Changing a minibinder's side chains against a YfiR family protein

A tyrosine in a loop of the target is the landmark of this site, and both helices of the starting minibinder lean on it. Nearby, the target's helices offer a mostly nonpolar surface bordered by charged residues. The target is a YfiR family protein from a Candidatus Competibacteraceae bacterium. All structures and binding effects described here are computed, and none is measured.

Target sequence: MVVLRRWRRFSRQVWMRVLAIGLQLLALSGMAQEYGEYEVKAAYLYNFARFAKWPTSVFAEDSSLLVLCIVGKNPFGDALDALAGKAVDTHAIRIQHMTGLPGVAALRGCHLLFISRSEQGRLPQLLATLEGLPVLSVSDIDSFAQVGGMIGLVERDRRIHFDINLAVVQRSGIRLSSQLLKLARVFDE

Starting binder: QEEEAEKSARDFLFFVLKLAQKVIERAEEKGGDEETKEEAAIVIEQLLEMLRFYLELEEEEQQ

Co-folded model of the target and the binder:
Amino acid sequence: MVVLRRWRRFSRQVWMRVLAIGLQLLALSGMAQEYGEYEVKAAYLYNFARFAKWPTSVFAEDSSLLVLCIVGKNPFGDALDALAGKAVDTHAIRIQHMTGLPGVAALRGCHLLFISRSEQGRLPQLLATLEGLPVLSVSDIDSFAQVGGMIGLVERDRRIHFDINLAVVQRSGIRLSSQLLKLARVFDE
Amino acid sequence: QEEEAEKSARDFLFFVLKLAQKVIERAEEKGGDEETKEEAAIVIEQLLEMLRFYLELEEEEQQ
Repeated sequence: MVVLRRWRRFSRQVWMRVLAIGLQLLALSGMAQEYGEYEVKAAYLYNFARFAKWPTSVFAEDSSLLVLCIVGKNPFGDALDALAGKAVDTHAIRIQHMTGLPGVAALRGCHLLFISRSEQGRLPQLLATLEGLPVLSVSDIDSFAQVGGMIGLVERDRRIHFDINLAVVQRSGIRLSSQLLKLARVFDE
Repeated sequence: QEEEAEKSARDFLFFVLKLAQKVIERAEEKGGDEETKEEAAIVIEQLLEMLRFYLELEEEEQQ
């Protein structure tokens, strides 16, 4: 009598345990991110917020807020919570989280937009929507400044640096401090 | 004005110090081995360099 071996059929609990192990491995991979890099990147966002100048029309007279938006998975953890309410010039920082593919109206509510690495597959659509908007785009996606982002955060020599696409910044009407530009690798395309 | 620039610099100082504290706390939570201590030191050094840079830019913007 041949016993039909049901080895291709797994119980629901076995499949849930495989999924849980897979999720634990993904969590370990996320926890394997370089130690402390997003603290440095958060400090860069504060600097960019202080030393960029937006067209005056982006600040409504009834708002003293500088809106820092994040689209995608939040890699900063609670390092961004430390930014909320901090003073930048005459403004207070507000953090706003976004998911999906935000449209022009939603993006116009941002002064600074951090684009998470989780959004790499949507980057062309995000950049097309951002074109010409007075929204300072920042990301650590590879080659971000080269592909039409404004400020790319990059690691060189175990330190975080930044690249600037000056042409994209200029088309938005945003101005960057000349001293900030001196610290960047500048692309003018 | 001077009061706004001073408040911004003070807020950035406290922000940097809070980040450095969290970096130290996480290094201790990971057991404080030599590699973790070295990575934490590099991060703290860069945070302090950025604080100095911010203060220098603030002085130049006031001129």

Each mutant is built on and compared with the template, meaning the best design so far.

The first mutant is M50H, in the binder's second helix, where methionine rests against target V40, A43 and Y44. The predicted effect is strongly negative. Histidine reaches the same residues, so the likely problem is chemistry: a rigid, polar ring replaces a flexible, greasy chain on a nonpolar patch.

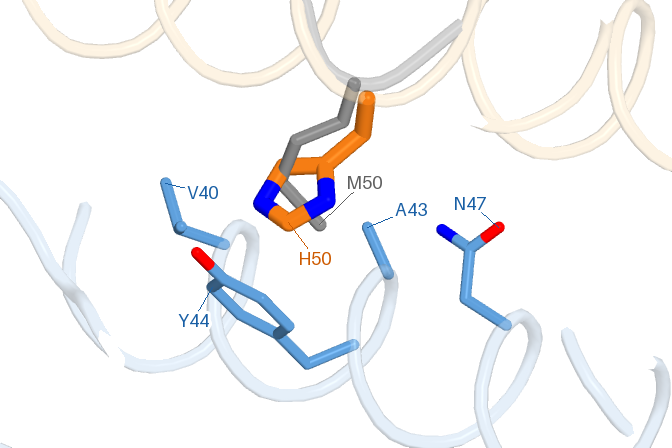
M50H beside target V40, A43, Y44 and N47, with the old side chain gray, the new one orange and target residues blue. In every panel, a dashed line is a polar contact in that particular model; the text goes by what most predictions agree on, which may be fewer bonds.

E45K+E49M+M50L+E60L also alters the second helix. Binder E45 and E49 form salt bridges with target R159, M50 lies on the patch just described, and E60 hydrogen bonds to target Q179. This mutant underperforms in silico. Both salt bridges vanish, L50 keeps target A43 and Y44 but loses V40, and L60 merely rests on Q179. Leaving R159 without its acidic partners is a plausible cause, though the changes are not separated here.

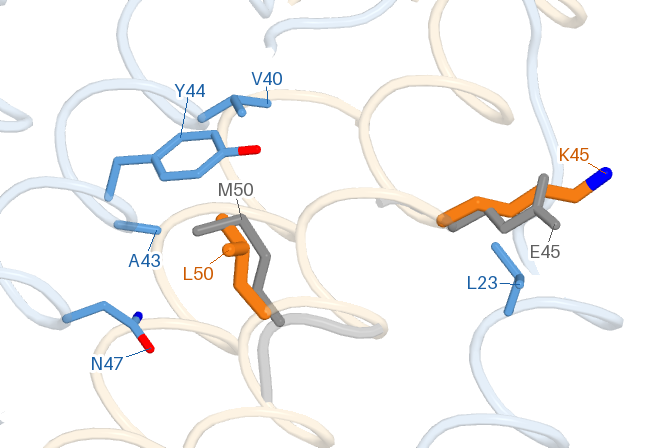
M50L and E45K with target L23, V40, A43, Y44 and N47.

Next comes D11F+F15M+E45T+L47I. In the first helix, D11 touches target K86 and hydrogen bonds to the backbone of A87, while F15 sits among target A42, A43, Y46, A82 and L83. In the second, E45 pairs with target R159 and L47 touches V40. The mutant is far inferior by the score and has no reliable placement on the target. Losing polar links while reshaping nonpolar contacts may be too much at once.

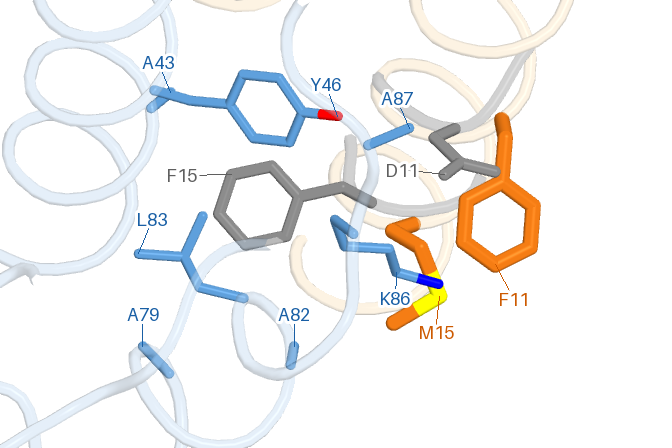
F15M and D11F laid onto the template's pose, near target A43, Y46, A82, L83, K86 and A87.

F12T+Y54L replaces an aromatic residue on each helix. Binder F12 leans on target Y46, and Y54 on target Y46, R50 and F51. The mutant underperforms badly in silico, and its position on the target is uncertain. Both replacements are smaller and probably leave this aromatic area poorly covered.

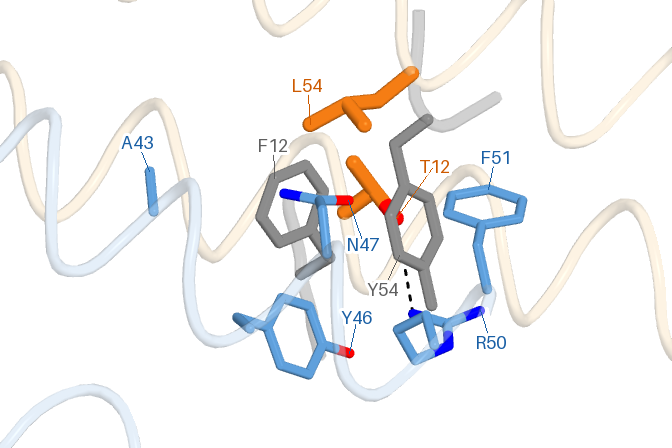
Y54L and F12T with target A43, Y46, N47, R50 and F51.

In K30Y+E38Y, the outgoing lysine lies against the loop tyrosine, target Y35, and the glutamate forms a salt bridge with target R158. The predicted effect is negative. Y30 still touches Y35, but Y38 only grazes R158, so the added rings seem not to repay the lost charge pair.

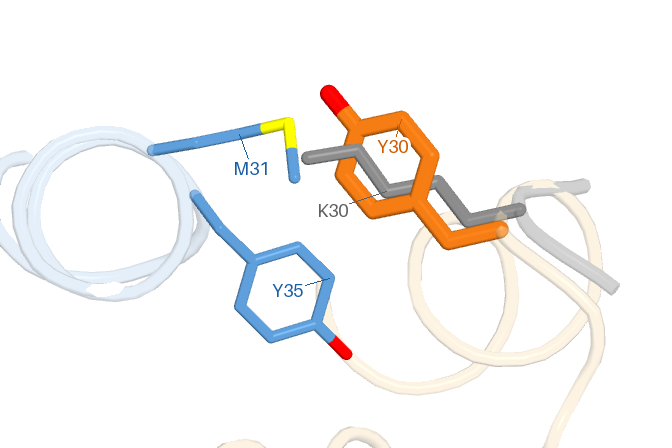
K30Y with target M31 and Y35.

Q46L+L47I changes neighbors in the second helix. Binder Q46 contacts target V40, R159 and I160 and hydrogen bonds to the backbone of I160, while L47 touches V40. By the score, the mutant is far inferior, and no dependable complex emerges. Leucine's side chain cannot make glutamine's hydrogen bond, which may matter, but L47I could also be responsible.

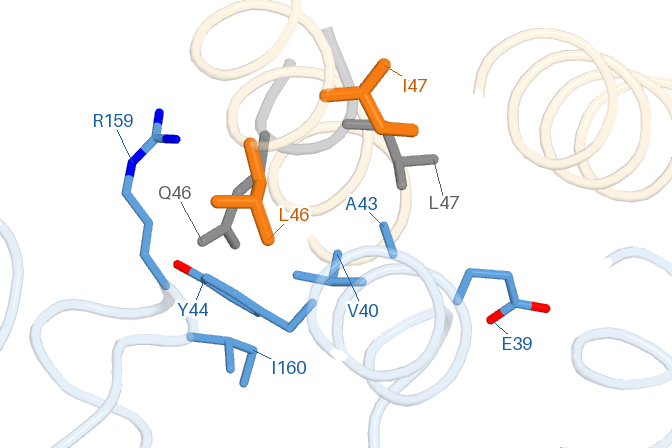
Q46L and L47I laid onto the template's pose, near target V40, A43, Y44, R159 and I160.

E45K now appears alone, reversing the charge of a binder residue paired with target R159. It underperforms in silico. The lysine finds no lasting partner on the target. This isolated change supports the inference that position 45 benefits from an acid facing the arginine.

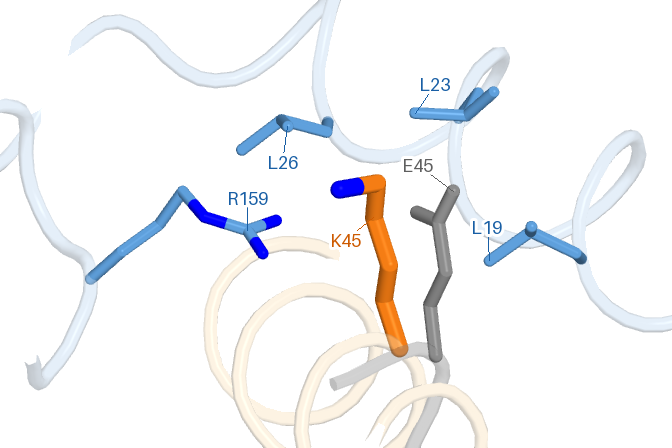
E45K with target L19, L23, L26 and R159.

E58L replaces another glutamate, late in the second helix, that forms a salt bridge with target R50. The predicted effect is positive, and this mutant becomes the template. Leucine settles against target W7 and F51, and binder A5 also reaches W7, while A27 and T36 meet target M31. Some first-helix contacts with target K86, A87 and D89 disappear. Covering aromatic surface appears to be worth more here than the salt bridge.

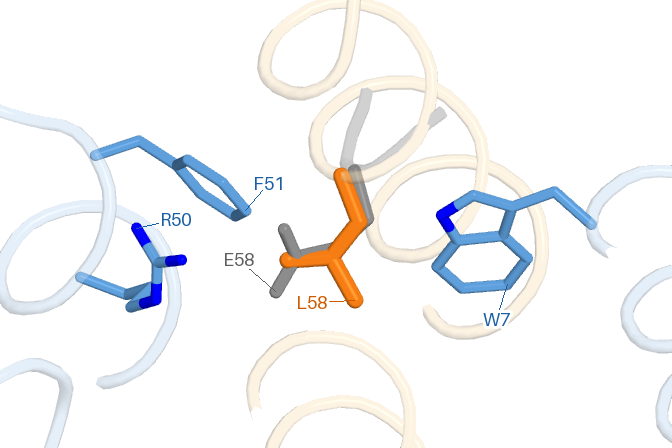
E58L with target W7, R50 and F51.

With L58 in place, the next mutant is F12M+F15I+K18E+M50I. Binder F12 touches target Y46, F15 touches A42, Y46, A82 and L83, K18 grazes A82, and M50 touches A43 and Y44. It is superior by the score, and all four changes carry forward. The binder shifts: M12 keeps target Y46, I15 meets Y46, A82 and K86, E18 forms a salt bridge with K86, and I50 adds V40. The new charge pair and a better nonpolar fit may both contribute. Evidently neither phenylalanine is indispensable.

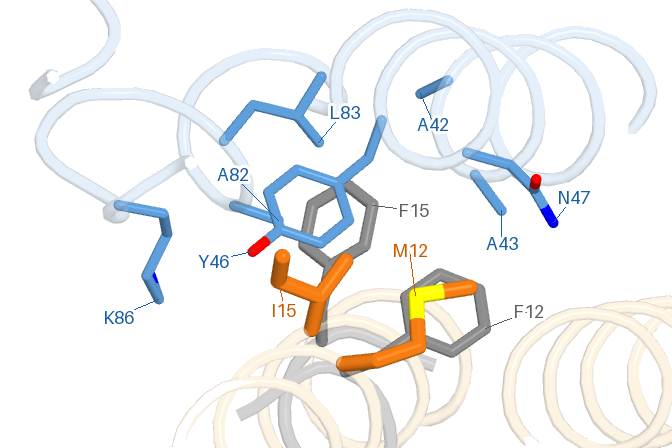
F15I and F12M with target A42, A43, Y46, A82, L83 and K86.

R26S+A27Y+Q46S+E60R spans both helices. Binder R26 rests on target Y35 and pairs with target E39, and A27 makes a backbone hydrogen bond to Y35. Binder Q46 hydrogen bonds to the backbone of target I160, and E60 touches Q179. The predicted effect is severely negative, and the binder cannot be placed with confidence. The serines may be too short to keep the polar links, or the tyrosine may crowd the loop.

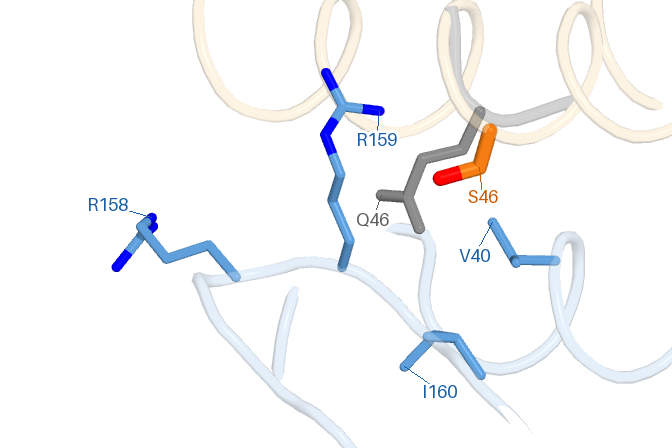
Q46S laid onto the template's pose, near target V40, R158, R159 and I160.

V43Y+Y54F changes a binder valine that touches target Y35 and G36 and a tyrosine that touches target Y46, N47, R50 and F51. The mutant outperforms the template in silico and replaces it. The pose shifts again. Y43 extends to target E37 and V40, while F54 keeps N47 and F51 and gains Y44, L180 and L183. Dropping the hydroxyl probably suits these leucines, and the larger residue at 43 covers more surface, but neither change is tested alone.

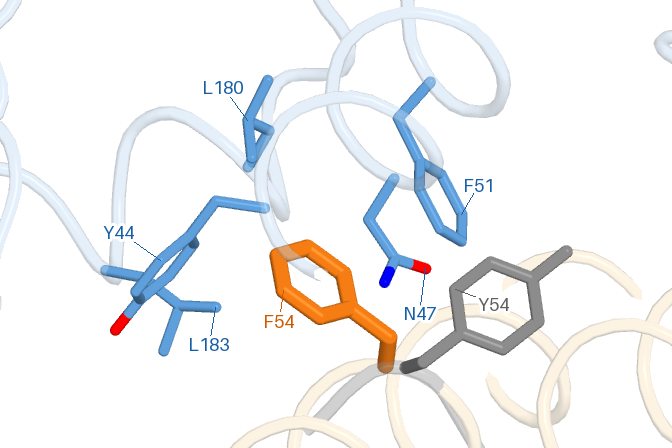
Y54F with target Y44, N47, F51, L180 and L183.

V23I+T36V+E45D+F54L follows. Binder V23 touches target G36 and E39, T36 makes backbone hydrogen bonds with target G30 and M31, E45 pairs with R159, and F54 occupies its new pocket. This mutant is markedly inferior by the score. I23 and D45 preserve their contacts, but V36 loses the backbone bonds, and L54 loses target Y44, L180 and L183. Either loss could explain the result, and the second fits the earlier setback involving leucine at 54.

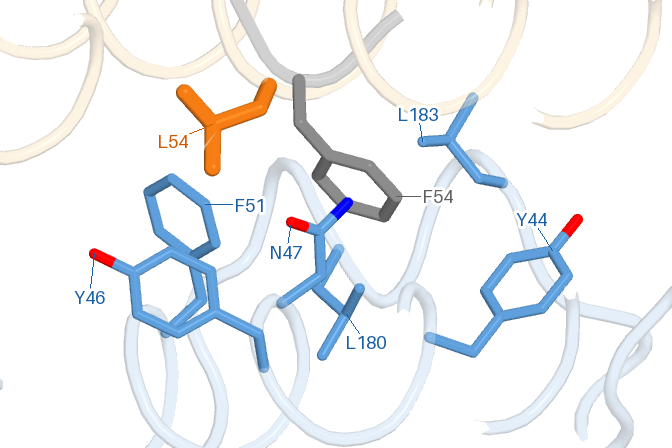
F54L with target Y44, Y46, N47, F51, L180 and L183.

E2L sits at the start of the first helix, where glutamate only brushes target V3. The predicted effect is neutral, and the template stays. Leucine does reach target R6 and W7, but contacts at an exposed helix end may be too loose to matter.

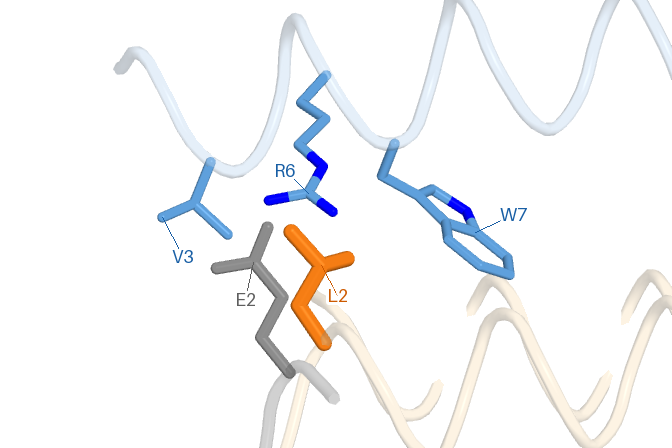
E2L with target V3, R6 and W7.

In L19R+I24L+T36H+E61Q, binder L19 lies among target E39, A42, A43, A79 and A82, and I24 touches target L25. Binder T36 bonds to the backbone of target G30 and M31, and E61 pairs with R50. The mutant underperforms by a wide margin in silico. R19 gains a salt bridge with target E39 but loses A42, A43 and A82. L24 keeps its contact, H36 loses the backbone bonds, and Q61 loses the salt bridge. A charged residue probably suits this alanine-lined hollow poorly, though the other losses may share the blame.

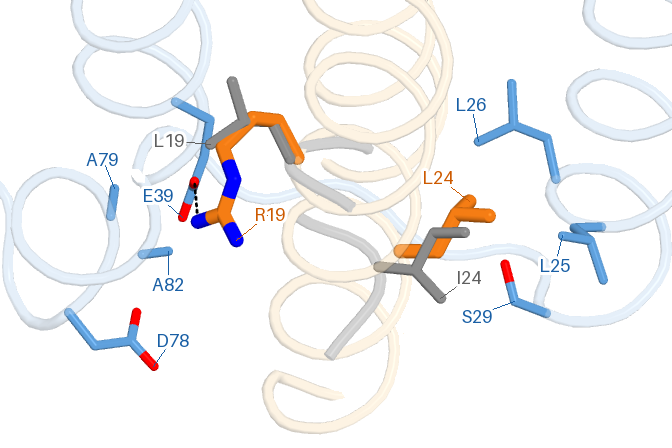
L19R and I24L with target L25, E39, D78, A79 and A82.

S8E+I42E replaces a binder serine that hydrogen bonds to target R50 and an isoleucine that grazes target R158 and R159. The mutant is level with the template by the score and is not kept. E8 forms a salt bridge with R50, and E42 forms one with R158. However, E8 also approaches the like-charged target D89, and this repulsion, with the cost of stripping water from charges, may cancel the gains.

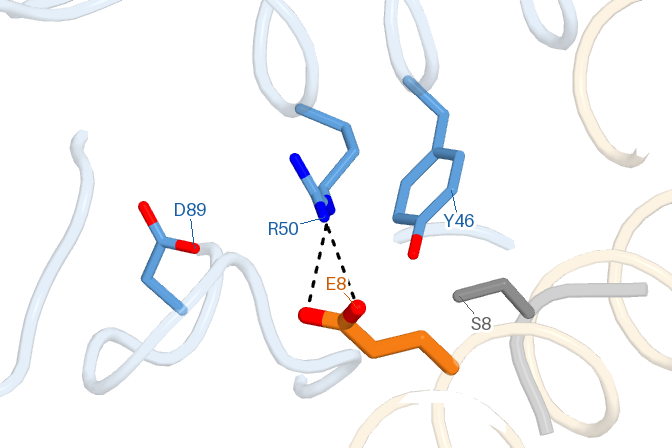
S8E with target Y46, R50 and D89.

The best design overall therefore carries F12M+F15I+K18E+V43Y+M50I+Y54F+E58L. It is far superior to the start by the score, and its interface is predicted with confidence.

Final binder: QEEEAEKSARDMLFIVLELAQKVIERAEEKGGDEETKEEAAIYIEQLLEILRFFLELLEEEQQ

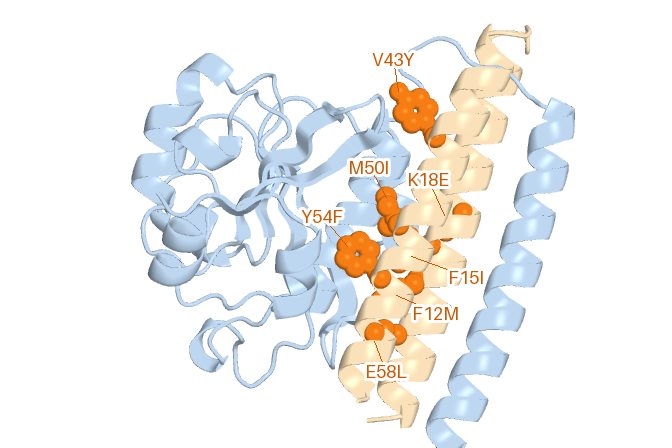
The final complex, with the target pale blue, the binder pale orange and side chains that differ from the start as orange spheres.

The predictions favor a nonpolar center. On the binder, that means leucine at 58 against target W7, phenylalanine at 54 among target Y44, F51, L180 and L183, and isoleucine at 50 on target V40, A43 and Y44. Methionine at 12 and isoleucine at 15 cover target Y46, leucine at 19 fills the alanine-lined hollow, and tyrosine at 43 lies along target Y35 to V40. Around this center, they favor acids at binder 45 and 49 facing target R159, glutamine at 46 bonding to the target backbone, arginine at 26 facing target E39 and D78, and threonine at 36 beside target G30 and M31.

Single changes give the firmest guidance: the predictions favor leucine at binder 58 and disfavor histidine at 50 and lysine at 45. Combined changes argue more tentatively against leucine at 54, arginine at 19, and replacing Q46 or T36. Extra contacts at the rim bring no evident predicted gain.